Client: The target is the lysozyme inhibitor LprI-like N-terminal domain-containing protein from Enterobacteriaceae.

Target sequence: MKKIVFLFSTLLISHTLMAADQKDITADNAVDQCLDRYYEFSSECLEDLNEKTEAELKKAYETKLKALERVDYTKWWMGDEDRKKRMIEAFRKSQRGWLTYRDSYCEVATIGEQETHFIGAAWTGCTINMNKRRIKEIQLIVVETTR

Starting minibinder: MSKPSPEQREIFQEYLEVRLRRFKYFAAYDGDPDDPDSPRNKAIAELARMLKSGESTIEEYYDFLKRFRETVGPNIIGDELIELIEGFLS

Predicted structure:
């Protein structure tokens, strides 16, 4: 109970909503808690954080993908099945490109921990913070028409 | 370059496993959920098991990445990891 409450409380504190003031993209309180509690065995704790943040990112991506697939492109003046396919592929391509961008960004952002036992924690923190930013970016794609 | 110490090898493996997790999620974006027996989906499941066990060696990860490249195809993140391991083992 206490461990589960801590994890939910960390998620509910809205720490992600204040990420704009973050000075270090690798910093994350849940990562710090993994290190403080499990120092030698932090890898399982960090793996759970990675699975969670990657699942959240993929959920945001898939939700938007579904919204794009539901748009009735035949109501466009020049809409057809090919334009639908190209729009969806553009979104898929944007995600693949962003994932490679994140990988390169986090390699640089973890420079201070390279060749140390803290490298996994630093990459995890970077991944969490980058995923939060991308989720917001995906959510800004408005597919619902008000007309 | 001198032979890596046991600690340097351990640190490299920690780093490699973090990078392999990103590769796994990246590769999964092109997976077909309706075809769990595809070479891609089988490879992703194999890597997930390797990472979960925590008992795979750097050489086993290298062999996995080479097989992925042969059976699924080139992958920008996977190919970078192949080069990374080759540098470490050289």

Consultant: All structures and binding outcomes here are computed predictions rather than measurements.

Client: Binder R22 hydrogen-bonds to target N50, T127 and the W123 backbone, close to R102. How would R22S change engagement with the target?

Consultant: It greatly strengthens predicted engagement and becomes the running best. Serine hydrogen-bonds to target W123, while binder E14 moves from target H117 to I119 and G120. Removing a positive charge beside target R102 probably outweighs the lost bonds.

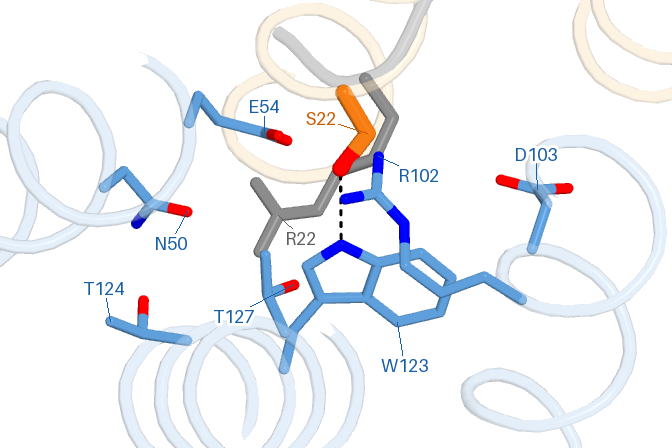
R22S near target R102 and W123, with the old side chain gray, the new one orange and target residues blue. These views use one predicted model apiece and draw its polar contacts as dashes; a bond that most other predictions lack is treated as absent in the text.

Client: Binder V18 rests against target G120 and W123, and binder Y25 against target E51 and E54. Does binding survive V18N/Y25F intact?

Consultant: No, predicted binding weakens sharply. Asparagine keeps only target W123, and phenylalanine trades target E51 for L99. A polar amide may suit valine's snug site poorly, though either mutation could be responsible.

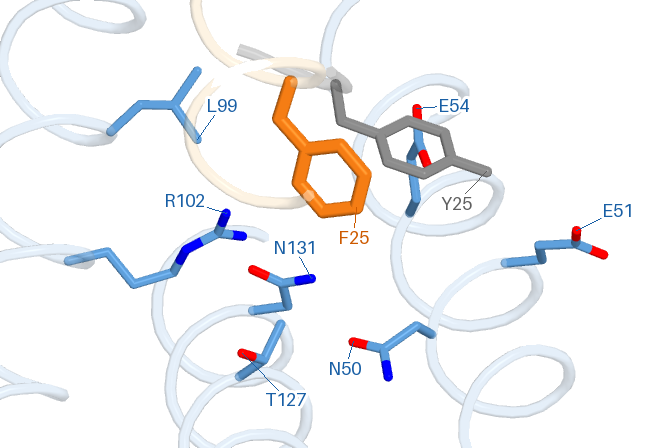
Y25F near target E51, E54 and L99.

Client: Binder E14 contacts target I119 and G120, while binder E80 lies near target D103 and E107. How would E14I/E80N change the interaction?

Consultant: It is predicted to strengthen it, and both mutations join the running best. Isoleucine keeps target I119, and asparagine grazes target D103. Less repulsion between acids is plausible, but neither mutation is isolated.

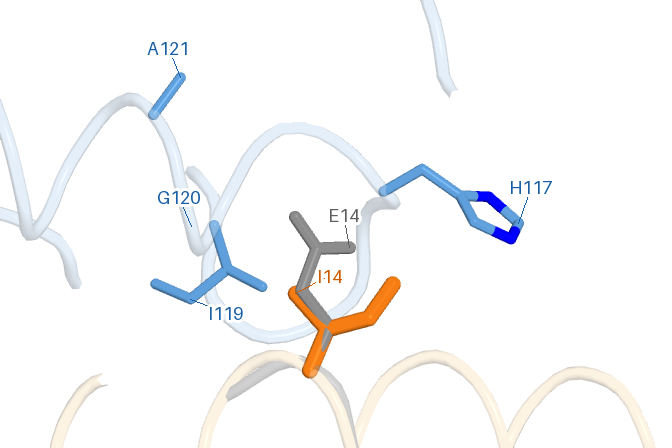
E14I near target I119 and G120.

Client: Binder I11 touches the target's E115–H117 loop, and binder Y29 meets target K58, Y61, Q95 and L99. What is the net effect of I11R/Y29E?

Consultant: A large net loss in predicted binding. Arginine hydrogen-bonds to the target's E115 backbone and glutamate to target Y61, but the K58 contact and Q95 hydrogen bond go. Charged groups probably substitute poorly for hydrophobic packing here.

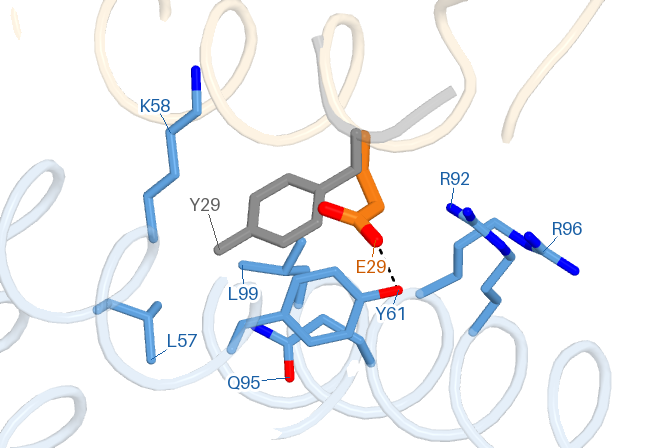
Y29E near target K58, Y61, Q95 and L99.

Client: Binder E10 skims target H117, and binder I76 leans on target T100. Would you expect E10W/I76E to loosen the hold?

Consultant: No, the predicted hold is about unchanged, so the running best stays. Tryptophan reaches target E40 and H117, and glutamate keeps target T100. Both positions seem tolerant.

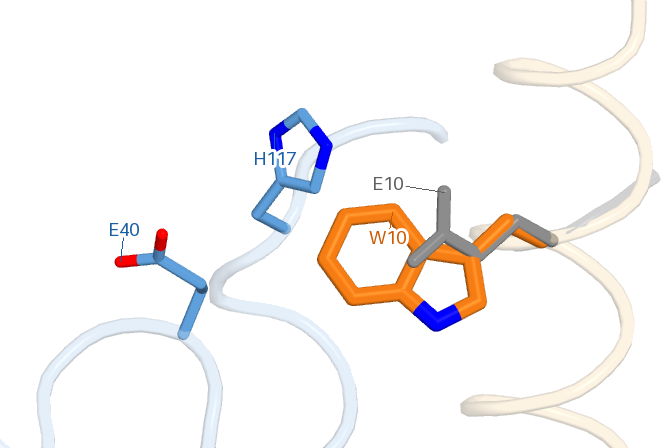
E10W near target E40 and H117.

Client: Binder Y15 touches target Q114, I119 and W123, and binder R21 meets target E47. Binder I77 and N80 adjoin target D103, with the isoleucine also on T100. How would Y15R/R21E/I77F/N80I change engagement?

Consultant: It greatly weakens modelled engagement. Arginine loses target W123, glutamate leaves target E47, phenylalanine loses target T100, and isoleucine makes only glancing contacts. Lost aromatic packing and charge repulsion may both contribute.

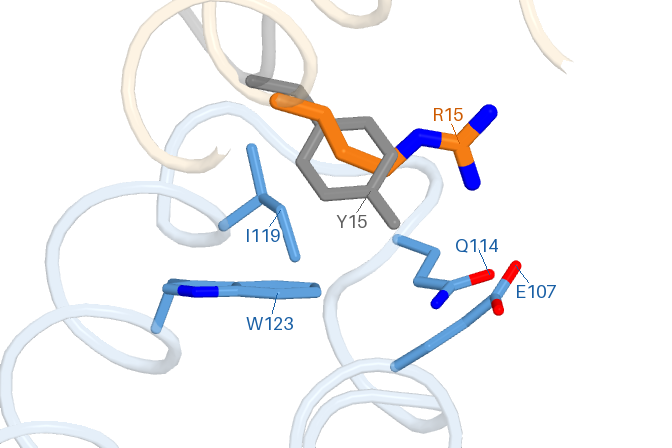
Y15R near target Q114, I119 and W123.

Client: Binder R19 forms salt bridges with target D103 and E107. Binder E7 touches target H117, binder Y25 target E54, and binder I77 target T100 and D103. Does binding survive E7R/R19V/Y25A/I77L intact?

Consultant: No, it is predicted to weaken. The new arginine hydrogen-bonds to target H117 and leucine reaches target W123, but valine makes no lasting contact and alanine only faint ones. The missing salt bridges are a likely cost.

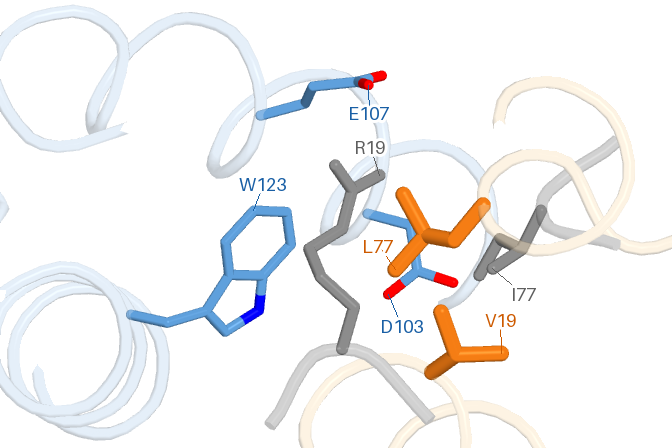
I77L/R19V near target D103, E107 and W123, with the old binder laid onto the new pose.

Client: Binder E10 only brushes target H117. How would E10K change the interaction?

Consultant: It likely wouldn't change it, by prediction, and the running best stays. Lysine finds no stable partner, suggesting that charge matters little here.

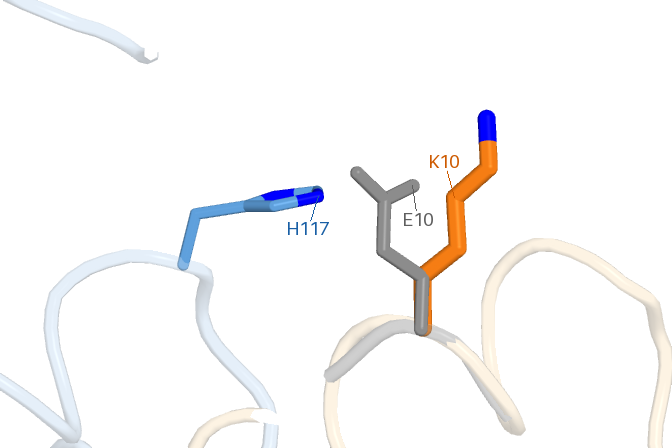
E10K near target H117.

Client: Binder E10 still brushes target H117, binder I14 and F26 touch target I119 and L99 respectively, and binder G31 sits in a loop without stable contact. What is the net effect of E10K/I14E/F26A/G31A?

Consultant: A net gain in predicted binding, making this mutant the running best. Lysine and glutamate both meet target H117, binder A26 keeps target L99, and binder Y29 adds a hydrogen bond to the target's K58 backbone. Less bulk at position 26 may let the helix settle, but no single mutation can take credit.

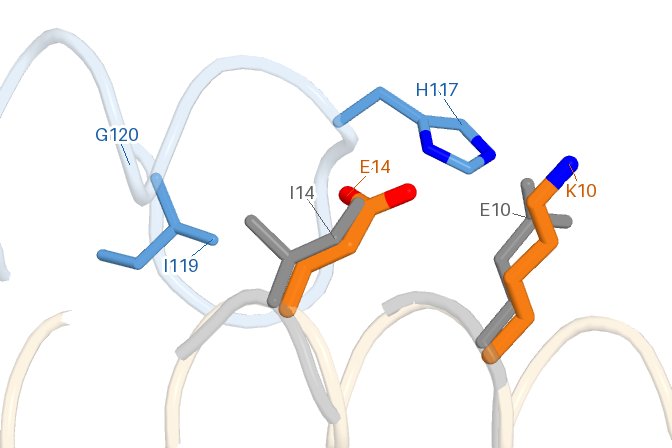
I14E/E10K near target H117, I119 and G120.

Client: Binder R21 forms a salt bridge with target E47, and binder Y25 lies against target E51 and E54. Would you expect R21H/Y25H to loosen the hold?

Consultant: No, the computed hold is much the same, and neither is kept. Binder H21 still touches target E47, while binder H25 and K24 bond to target E51, perhaps offsetting the lost bridge.

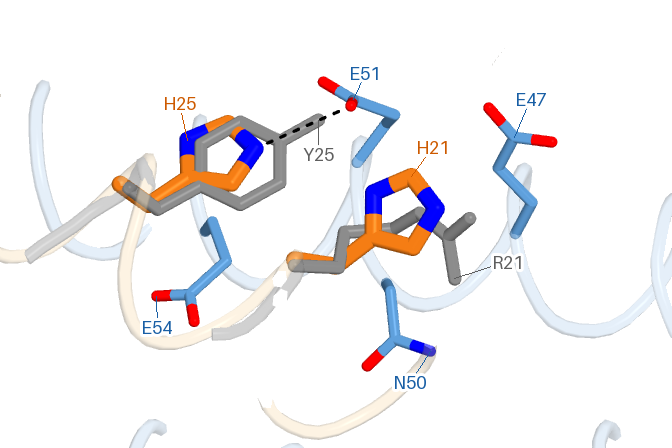
Y25H/R21H near target E47, E51 and E54.

Client: Binder R19 pairs with target D103 and E107 and lies against W123. How would R19V alone change engagement?

Consultant: It severely weakens predicted engagement. Valine has no consistent contact, and the binder shifts position. This isolates the arginine's importance, which probably comes from carrying a positive charge far enough to reach both acids.

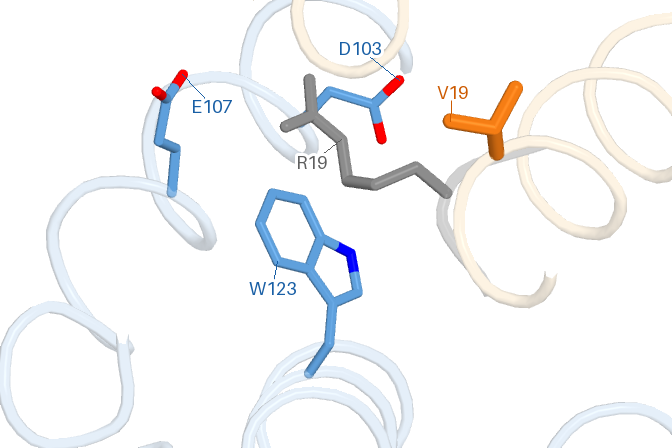
R19V near target D103, E107 and W123.

Client: With binder R19 bridging those acids and binder R21 bridging target E47, does binding survive R19V/R21Y intact?

Consultant: No, modelled binding falls steeply. Valine touches target W123 and tyrosine hydrogen-bonds to target E47, but these apparently cannot replace the salt bridges.

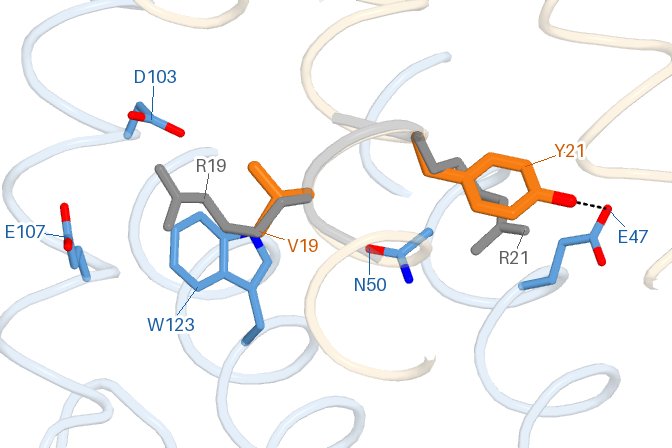
R19V/R21Y near target E47, D103, E107 and W123.

Client: Binder K3 and R9 lack stable target contacts, binder A28 grazes target K58, and binder I76 touches target T100. How would K3R/R9A/A28Q/I76P change the interaction?

Consultant: It is predicted to leave it about the same, so the running best stands. Each replacement mirrors its predecessor's contacts, even proline, which often disrupts helices. These positions appear peripheral.

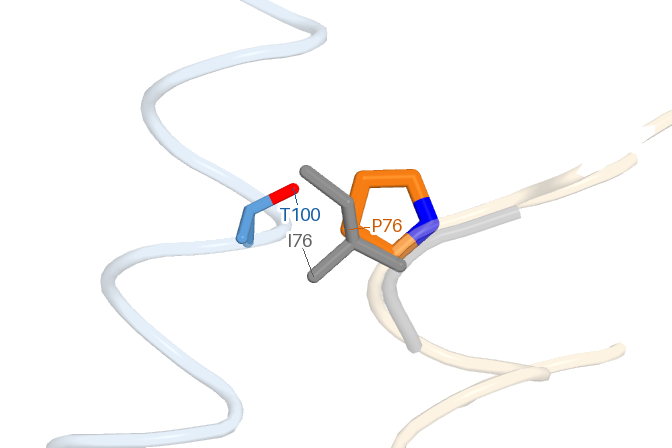
I76P near target T100.

Client: Binder E14 hydrogen-bonds to target H117. What is the net effect of E14F?

Consultant: Essentially no net effect is predicted, and glutamate stays. Phenylalanine nestles against target S43, I119 and G120, so packing may compensate for the lost hydrogen bond.

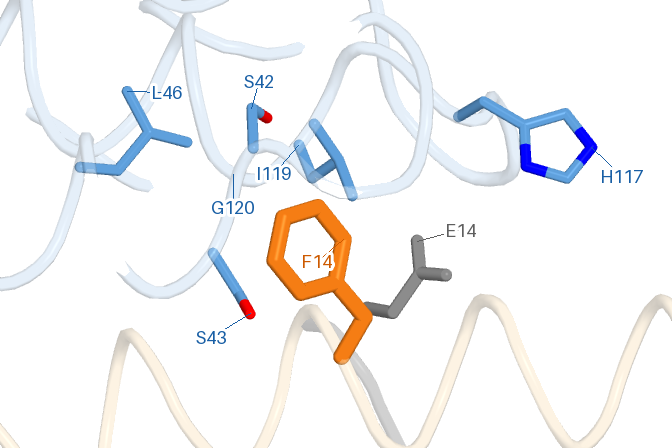
E14F near target S43, H117, I119 and G120.

Client: Binder E7 hydrogen-bonds to target H117, and binder Y15 bonds to target Q114 while covering I119 and W123. Would you expect E7S/Y15T to loosen the hold?

Consultant: Yes, the predicted hold loosens. Serine loses contact, and threonine retains only target I119. Both are probably too short, though their shares of the loss are unresolved.

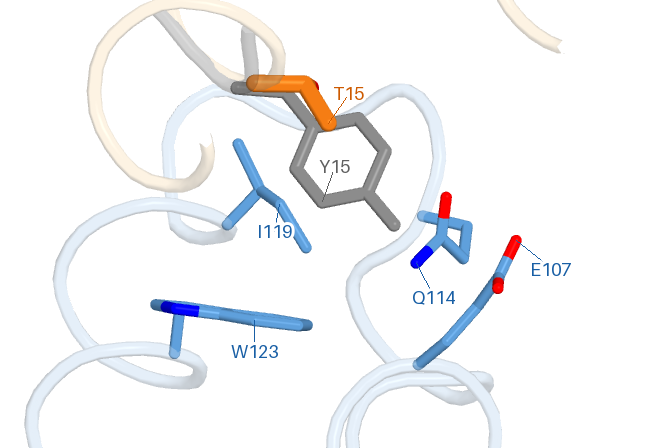
Y15T near target Q114, I119 and W123.

Client: Binder Y15 and R19 both touch target W123, alongside their bonds to target Q114 and the D103/E107 pair. How would Y15H/R19H change engagement?

Consultant: It greatly weakens computed engagement. Binder H15 touches target Q114 and I119 but loses the hydrogen bond and W123, while binder H19 has no lasting partner. Shorter and mostly neutral, histidine seems unable to fill arginine's role.

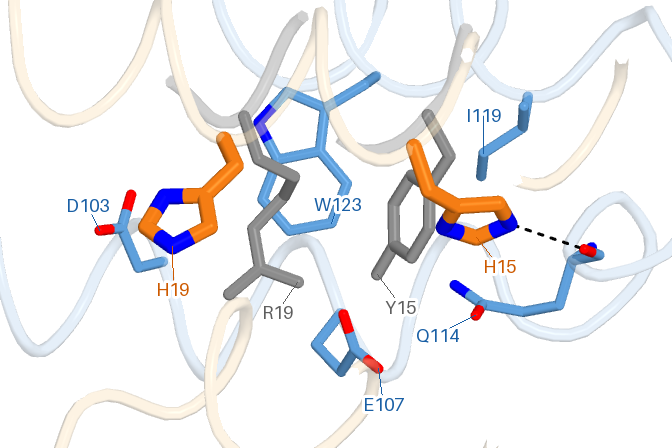
Y15H/R19H near target D103, E107, Q114 and W123.

Client: Which design is best overall?

Consultant: The mutant carrying E10K/R22S/F26A/G31A/E80N, with position 14 back at its starting glutamate. It is predicted to bind far better than the start, with a confidently modelled interface.

Final sequence: MSKPSPEQRKIFQEYLEVRLRSFKYAAAYDADPDDPDSPRNKAIAELARMLKSGESTIEEYYDFLKRFRETVGPNIIGDNLIELIEGFLS

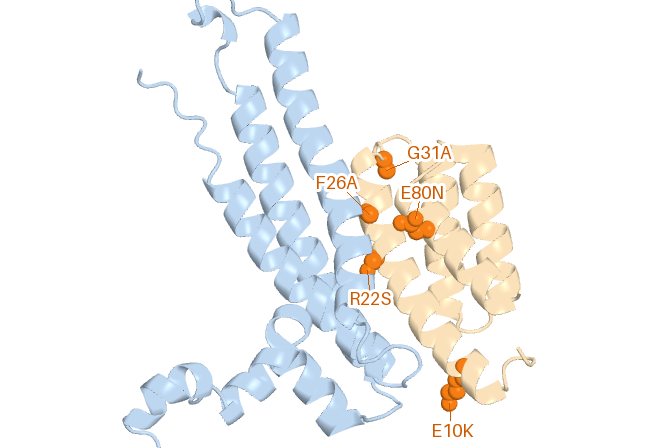
The whole final complex, with the target pale blue, the binder pale orange and side chains that differ from the start as orange spheres.

Client: What does this target want from a binder?

Consultant: The predictions favor an interface carried mainly by the binder's first helix. Single mutations give the clearest lessons: a long, positive arginine at binder position 19 for target D103 and E107, and a small, neutral serine at position 22 beside target W123.

Combined mutations suggest keeping hydrophobic binder I11 against the target's E115–H117 loop and binder V18 against target G120 and W123. They also favor tyrosine at binder position 15, spanning target Q114, I119 and W123, and at 29, against target Y61, Q95 and L99. Small A26 and neutral N80 on the binder each accompany gains, while positions 10, 14 and 76 accept varied chemistry.

The predictions argue against shortening binder R19 or placing arginine beside target R102. Less certainly, they disfavor an acid facing target E47 and charged or small polar replacements at binder positions 11, 15, 18 and 29.